# Refining a nanobody against a putative pterin-4-alpha-carbinolamine dehydratase

## The starting design

The starting design was a nanobody (VHH) of 116 residues, seated against a helical stretch of its target, a putative pterin-4-alpha-carbinolamine dehydratase.

Target sequence: MSELAQERCVACRKSAPRVTSGDVAELKPQIPDWMLYEVGGIPRLERIFRFPDFKTALAFTVRVGDLAEAEEHHPMLVTEWGRVTVMWWTHAINGLHRNDFVMAAKTDQLAAEFAERSHDQMR

Starting nanobody: EVQLVESGGGQVETGGSLRLSCQASGSVSSIIGMAWFRQRPGKEREFVATITSEEGRTTYGSSVKGRFTISRDNAKSTVYLQMNSLKPEDTAVYYCYAGTWVEQSWGQGTQVTVSS

In silico complex, binder last:
Amino acid sequence: MSELAQERCVACRKSAPRVTSGDVAELKPQIPDWMLYEVGGIPRLERIFRFPDFKTALAFTVRVGDLAEAEEHHPMLVTEWGRVTVMWWTHAINGLHRNDFVMAAKTDQLAAEFAERSHDQMR
Amino acid sequence: EVQLVESGGGQVETGGSLRLSCQASGSVSSIIGMAWFRQRPGKEREFVATITSEEGRTTYGSSVKGRFTISRDNAKSTVYLQMNSLKPEDTAVYYCYAGTWVEQSWGQGTQVTVSS
Repeated sequence: MSELAQERCVACRKSAPRVTSGDVAELKPQIPDWMLYEVGGIPRLERIFRFPDFKTALAFTVRVGDLAEAEEHHPMLVTEWGRVTVMWWTHAINGLHRNDFVMAAKTDQLAAEFAERSHDQMR
Repeated sequence: EVQLVESGGGQVETGGSLRLSCQASGSVSSIIGMAWFRQRPGKEREFVATITSEEGRTTYGSSVKGRFTISRDNAKSTVYLQMNSLKPEDTAVYYCYAGTWVEQSWGQGTQVTVSS
């Protein structure tokens, strides 16, 4: 269980600084399965989660949505048959904030709990 | 592309110490930070420690804080993990990690076994 997953998101103003390369060096190893990449100069954290069908993928999507509402920090979500793509970045700063790494860690924890439930149902 | 080679693993008694080394080669100037992970028997891989390349900032997992120290020698492109006050729970394969802005590389792992 990641220590980042235990953090709460903080309010992020438009003037908040984006993470530096040093911040990424500190935080990214704590969420090693997330891809960092840029689209139009805006960096994002992305991870693809796989499921046996659309119904399970949609259920996971809803759970990530509930998490986003609880922390007041929201992702882009793409739900397809058997997979959910989750993308975190901070719209107010058009880039990455510590919050995005916190939410990525919480998403990983949620996915692990989801997998345990599915494994139990196969019993 | 970055290649990582760990060394220094072995067997030690409870309370003992070990020092792990990880040497990076290849595109080492692109590395922004290096880290150690471990995978305990029957468990998922977990974060142990990280150190940034420019500022030398360190972060530790809660289970090792106060007992383990990560350090670096940038001239040798090498990071170290000093492990003190070792416990049986520290028995794991330890992996070196190096990150750039968008990519990451892993070593092959080195076994640490802490006996009672």

All structures and outcomes here were computed rather than measured, so any statement about binding is a prediction from a modelled interface. Residues are numbered sequentially along each chain, not by an antibody scheme.

All three complementarity-determining regions (CDRs) met the target. In CDR1, Ile32 lay against target Ser21, Val24 and Ala25, and Ala35 against Pro29. In CDR2, Thr50 and Thr52 sat by target Ala25 and Glu26, while Arg57 formed salt bridges with Asp23 and Glu26. CDR3 placed Tyr97 on target Pro29, Trp101 by Ser21, Val24, Leu36 and Glu38, Val102 on Leu36, and Gln104 by Lys28 and Pro32. From the framework, Phe37, Phe47 and Trp106 together covered target Pro29, Gln30 and Pro32, and Ser62 hydrogen-bonded to target Glu3.

## Trial 1: Thr52→Asn

The CDR2 replacement Thr52→Asn ranked lower than the starting design. Threonine had rested against target Ala25 and Glu26, whereas the variant could not be placed reliably. Asparagine lacks threonine's methyl-bearing branch, which may have suited that surface.

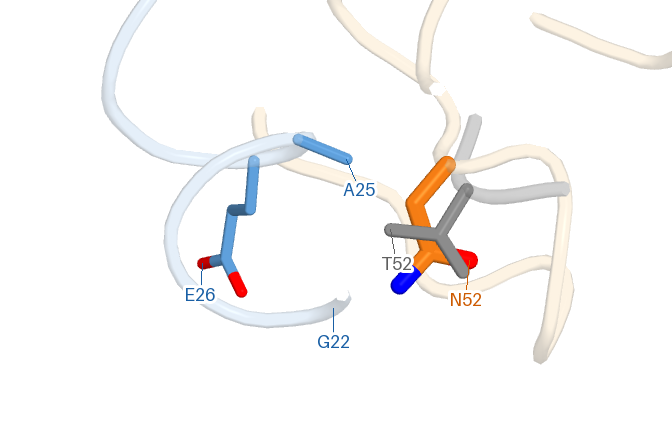
Thr52→Asn, with the old side chain in gray, the new one in orange, and target Gly22, Ala25 and Glu26 in blue. Here and below, any dashes link polar atoms that lie close in one sampled model; only those that persist from model to model count as bonds in the text.

## Trial 2: Arg57→His

Arg57→His, also in CDR2, underperformed the start in silico. Arginine had paired with target Asp23 and Glu26 and hydrogen-bonded to the Gly22 backbone. The variant's position was uncertain, but a shorter, mostly neutral histidine would probably serve these acidic residues poorly.

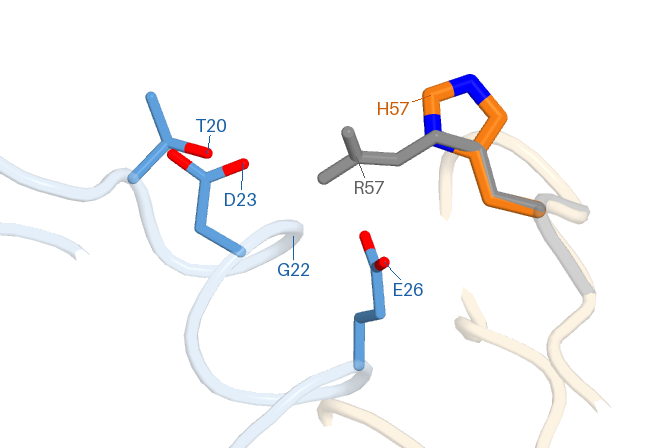
Arg57→His laid onto the earlier design's pose, near target Gly22, Asp23 and Glu26.

## Trial 3: Ala35→Tyr

With Ala35→Tyr in CDR1, the design ranked below the start. Alanine's methyl group had met target Pro29, and no dependable pose emerged with tyrosine. A large phenolic ring may have been a poor substitute at a site suited to something small and nonpolar.

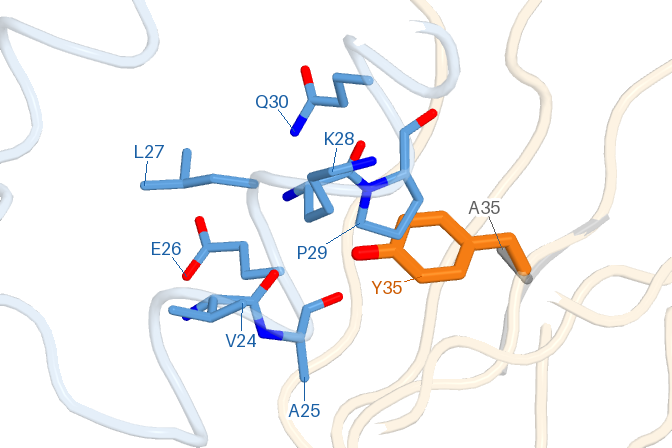
Ala35→Tyr superimposed on the earlier pose, beside target residues Val24 through Gln30.

## Trial 4: Glu55→Ser

Glu55→Ser in CDR2 ranked lower, leaving the starting design as the current lead. The glutamate had made no persistent contact with the target, and the variant's placement was unresolved. The contacts did not explain this result.

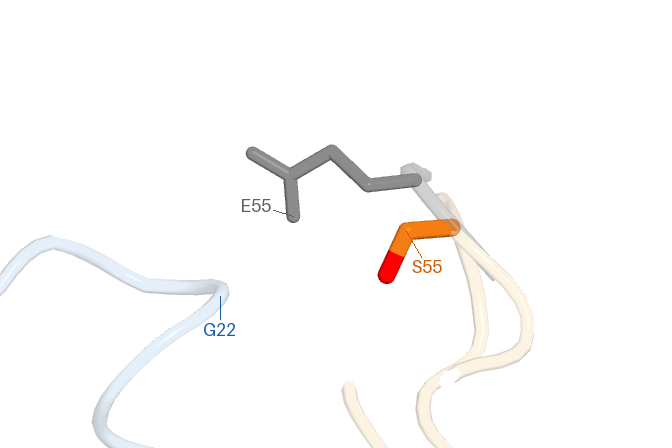
Glu55→Ser, shown with target Gly22.

## Trial 5: Thr50→Val

Thr50→Val in CDR2 ranked far higher than the start and became the current lead. Threonine had hydrogen-bonded to the backbone of target Ala25 and leaned on Glu26. Valine kept the Glu26 contact and gave up the bond.

The two side chains have nearly the same shape, with a methyl in valine where threonine has a hydroxyl. Burying a hydroxyl means stripping away its water, and the hydrogen bond may not have repaid that cost.

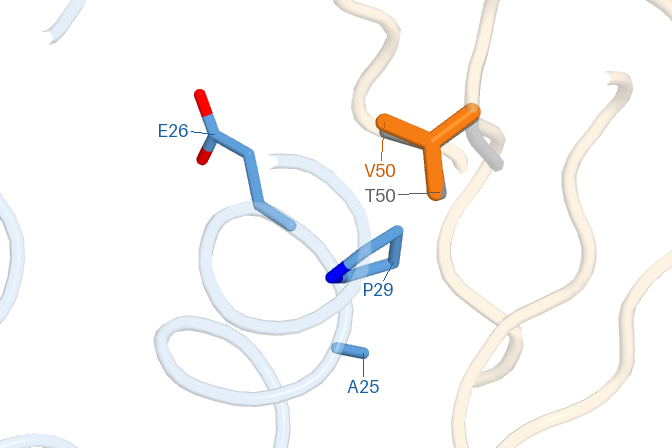
Thr50→Val beside target Ala25, Glu26 and Pro29.

## Trial 6: Ala35→Tyr

Repeated in the presence of Val50, Ala35→Tyr ranked far below the current lead. Alanine had still rested on target Pro29, and the tyrosine variant again lacked a trustworthy pose. Changing position 50 had apparently done nothing to accommodate the ring.

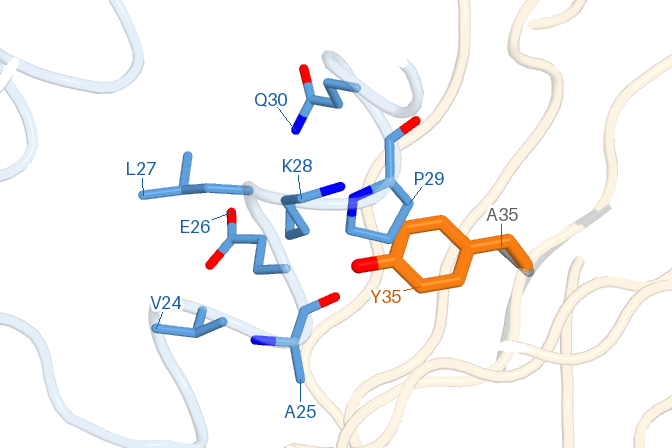
Ala35→Tyr overlaid on the Val50 design's pose, with target residues Val24 through Gln30.

## Trial 7: Gly33→Ser

Gly33→Ser in CDR1 outperformed the current lead in silico and was carried forward with Val50. Glycine had only grazed target Ala25, whereas serine settled against it and hydrogen-bonded to its backbone.

Elsewhere, binder Ile32 lost contact with target Val24, as did binder Phe37 and Phe47 with target Pro29. The short polar anchor seems to have outweighed these losses.

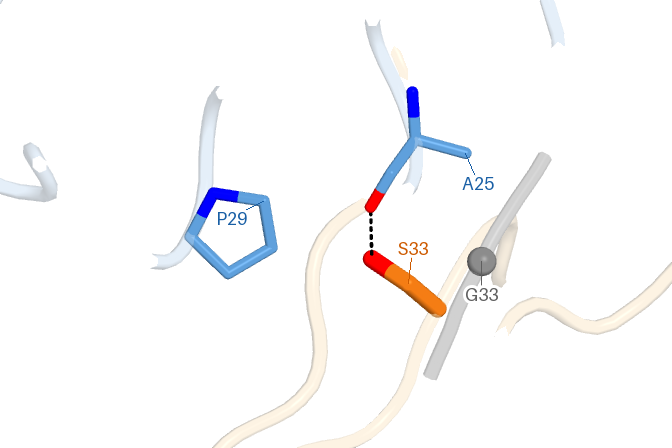
Gly33→Ser with target Ala25 and Pro29.

## Trial 8: Arg57→Ser

Arg57→Ser ranked far lower than the current lead, now Gly33→Ser + Thr50→Val. The salt bridges to target Asp23 and Glu26 disappeared, and serine found no lasting contact in their place. This acidic patch appeared to call for a long, positively charged partner.

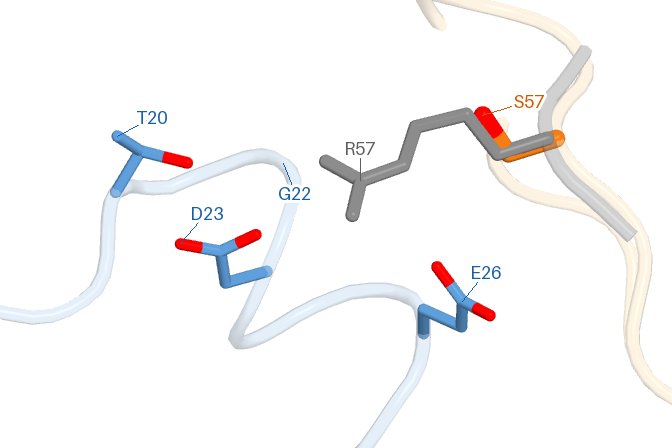
Arg57→Ser with target Thr20, Gly22, Asp23 and Glu26.

## Trial 9: Thr52→Trp

Thr52→Trp underperformed the current lead by a wide margin in silico. Threonine had fitted against target Ala25 and Glu26, but the tryptophan variant had no well-defined placement. A bulky indole probably could not reproduce the fit of a compact, branched side chain.

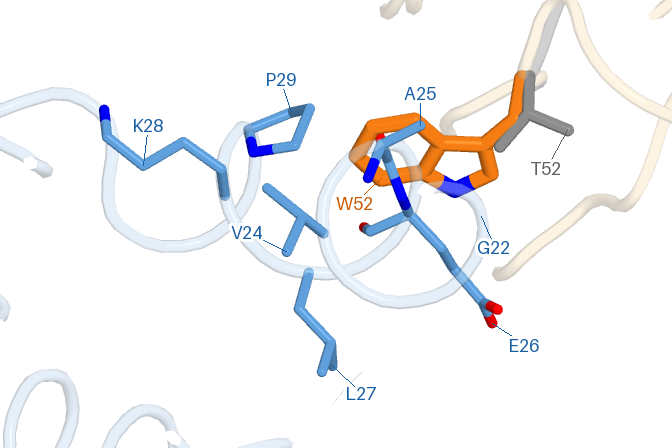
Thr52→Trp laid onto the earlier pose, among target residues including Gly22, Ala25 and Glu26.

## Trial 10: Val50→Ile

The replacement Val50→Ile ranked far lower. In the current lead, valine lay against target Pro29; with isoleucine, the complex could not be modelled with confidence. Isoleucine is also branched and nonpolar but has an extra carbon, which suggested a strict size limit at this position.

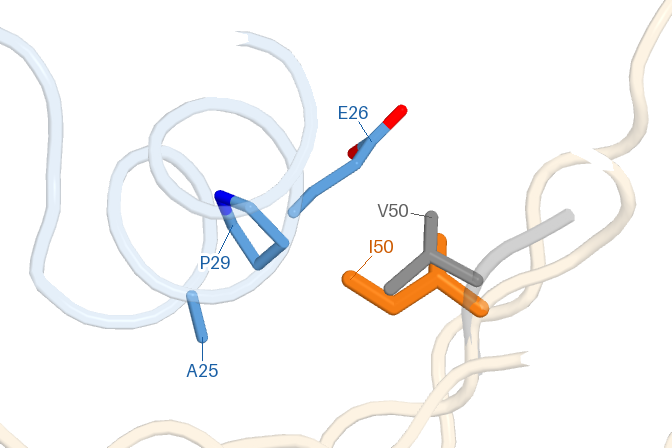
Val50→Ile beside target Ala25, Glu26 and Pro29.

## Trial 11: Thr59→Ile

Thr59→Ile in CDR2 ranked below the current lead, in which threonine both touched and hydrogen-bonded to target Glu26. Isoleucine preserved the contact but not the bond, while binder Gln104 gained a hydrogen bond to target Lys28. Unlike the hydroxyl at position 50, this one seemed worth keeping, perhaps because its partner was a charged residue.

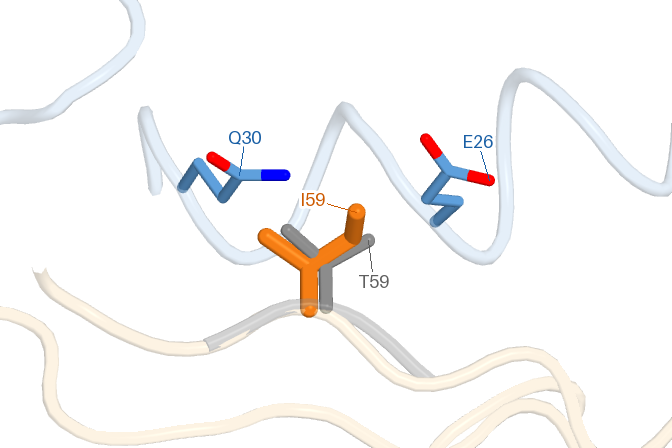
Thr59→Ile with target Glu26 and Gln30.

## Trial 12: Ser33→Arg

With Ser33→Arg, the design ranked far lower than the current lead. Serine had been hydrogen-bonded to the backbone of target Ala25, and the variant yielded no reliable arrangement. So close to the helix, there was probably little room for a long, charged side chain.

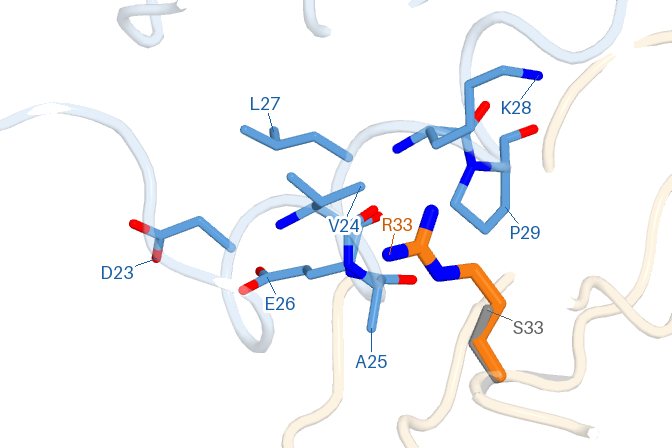
Ser33→Arg superimposed on the earlier pose, along target residues Asp23 through Pro29.

## Trial 13: Arg57→Asn

Arg57→Asn heavily underperformed the current lead in silico. The salt bridges with target Asp23 and Glu26 gave way to a faint contact with Glu26, and a hydrogen bond gained between binder Gln104 and target Lys28 did not compensate. As with histidine and serine, polarity seemed no substitute for arginine's charge and reach.

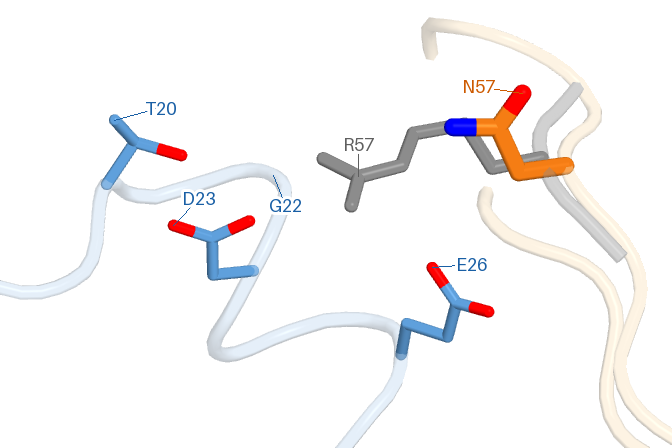
Arg57→Asn near target Gly22, Asp23 and Glu26.

## Trial 14: Ala35→Phe

Ala35→Phe ranked far below the current lead. Alanine by now only brushed target Pro29, yet the larger side chain left the pose uncertain. Phenylalanine is tyrosine without the hydroxyl, so the ring was the likely difficulty in both cases. A light contact need not mean there is a cavity to fill.

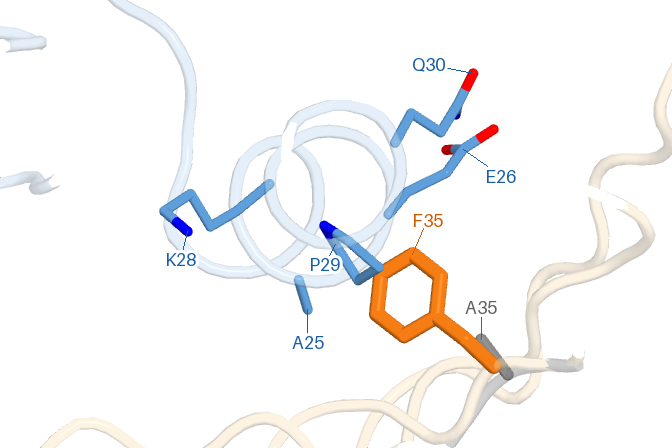
Ala35→Phe overlaid on the earlier pose, near target Ala25, Pro29 and Gln30.

## Trial 15: Ser33→Gln

The Ser33→Gln variant ranked far lower than the current lead. It could not be positioned well enough to show what replaced serine's hydrogen bond to target Ala25. Glutamine is neutral and can donate hydrogen bonds, so the result pointed to size as a problem shared with arginine.

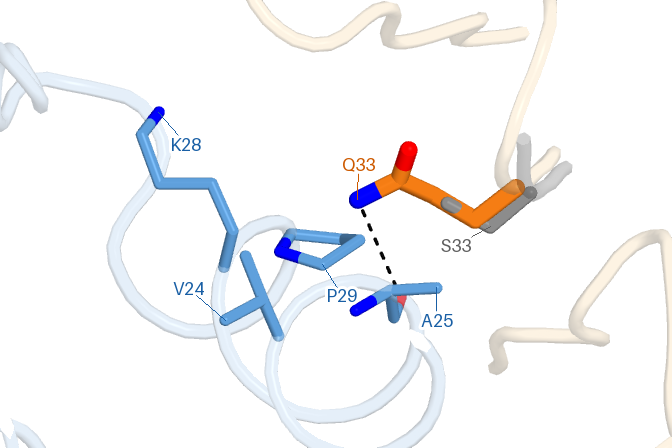
Ser33→Gln with target Val24, Ala25, Lys28 and Pro29.

## Trial 16: Ala35→Ser

Ala35→Ser greatly underperformed the current lead in silico. Serine, like alanine, made only glancing contact with target Pro29, while binder Gln104 lost its packing against target Pro32. These modest changes did not readily explain so large a drop. Taken with the aromatic replacements, the result suggested a site that favored a side chain both small and nonpolar.

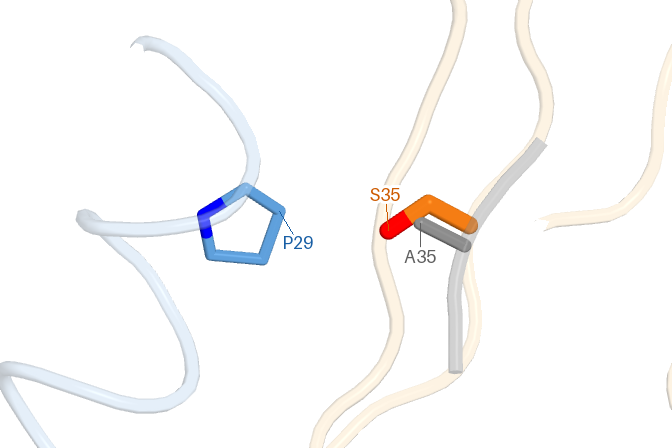
Ala35→Ser beside target Pro29.

## Trial 17: Gly99→Leu

Gly99→Leu in CDR3 ranked higher and joined Ser33 and Val50 in the current lead. Glycine had made no sustained contact with the target, but leucine reached Lys28 and Pro29. Binder Ser62 also gained packing against target Glu3.

A proline ring and the hydrocarbon stem of a lysine both offer nonpolar surface, and covering them plausibly accounted for the improvement.

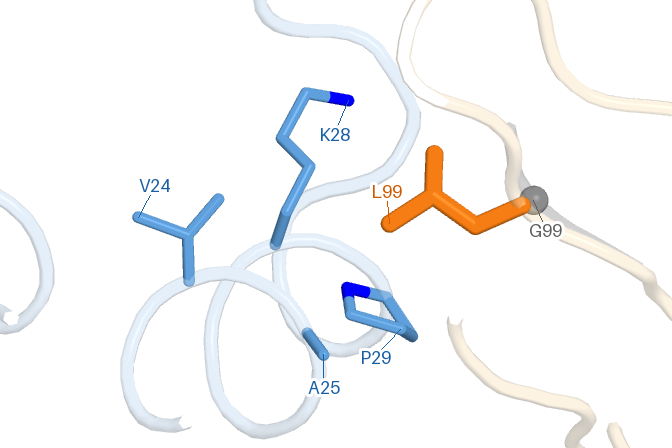
Gly99→Leu with target Val24, Ala25, Lys28 and Pro29.

## Trial 18: Ser33→Asp

Ser33→Asp ranked far below the current lead containing Leu99. Serine had retained its hold on target Ala25, whereas the aspartate variant gave no convincing pose. Aspartate is larger and, when charged, cannot donate a side-chain hydrogen bond to a backbone carbonyl, so both size and chemistry may have counted against it.

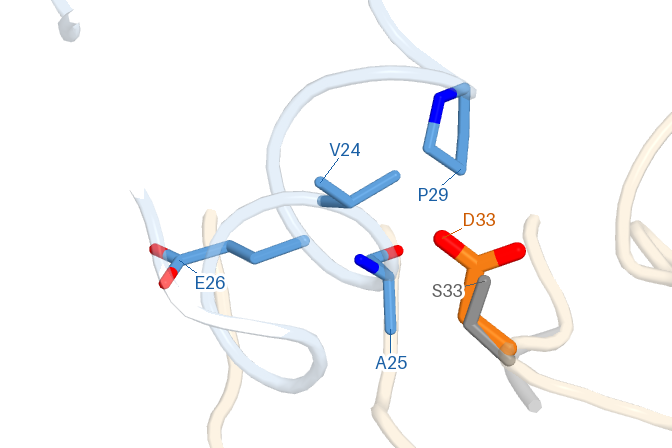
Ser33→Asp laid onto the earlier pose, with target Val24, Ala25, Glu26 and Pro29.

## Trial 19: Thr52→Asn

Applied to the current lead, Thr52→Asn ranked lower, as it had against the start. Threonine's close fit with target Ala25 and Glu26 was exchanged for marginal contact with Gly22 and Ala25. This supported the inference that threonine's compact branch matched the helix surface.

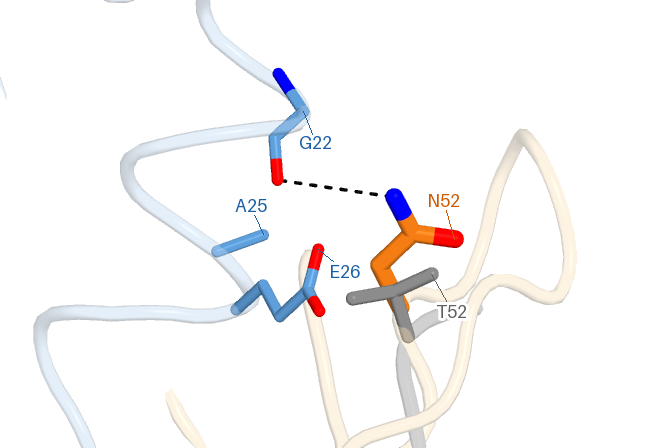
Thr52→Asn beside target Gly22, Ala25 and Glu26.

## The final design: Gly33→Ser + Thr50→Val + Gly99→Leu

The best design overall carried one replacement in each CDR. It ranked far higher than the start, and its interface was predicted with confidence.

Final nanobody: EVQLVESGGGQVETGGSLRLSCQASGSVSSIISMAWFRQRPGKEREFVAVITSEEGRTTYGSSVKGRFTISRDNAKSTVYLQMNSLKPEDTAVYYCYALTWVEQSWGQGTQVTVSS

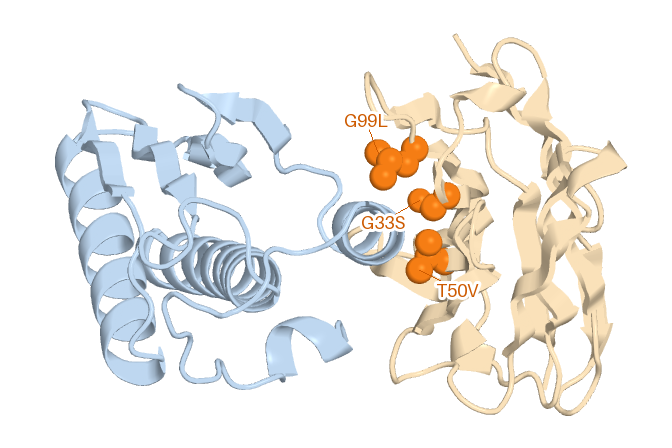
The whole final complex, with the target in pale blue, the binder in pale orange, and the changed side chains Ser33, Val50 and Leu99 as orange spheres.

## What this target wants from a binder

The predictions favored a close fit along the target from Ser21 to Pro32. Target Asp23 and Glu26 were best served by the long, positive side chain of binder Arg57, with Thr59 supplying a hydrogen bond to Glu26. Around target Ala25, Glu26 and Pro29, compact binder residues were preferred: serine at 33 for a backbone hydrogen bond, alanine at 35, nonpolar valine at 50 and threonine at 52.

Added nonpolar bulk was favored at binder position 99, where leucine covered target Lys28 and Pro29. The rest of the modelled interface was not varied. It included binder Ile32 on target Ala25, Trp101 on Ser21 and Val24, Tyr97 on Pro29, Phe47 on Gln30, and Phe37, Gln104 and Trp106 around Pro32.

The predictions disfavored enlarging the binder's Ser33, Ala35, Val50 or Thr52, even by a single carbon at position 50. They also argued against shorter, neutral residues at 57, isoleucine in place of the hydroxyl-bearing Thr59 and, for reasons the contacts did not reveal, serine in place of Glu55.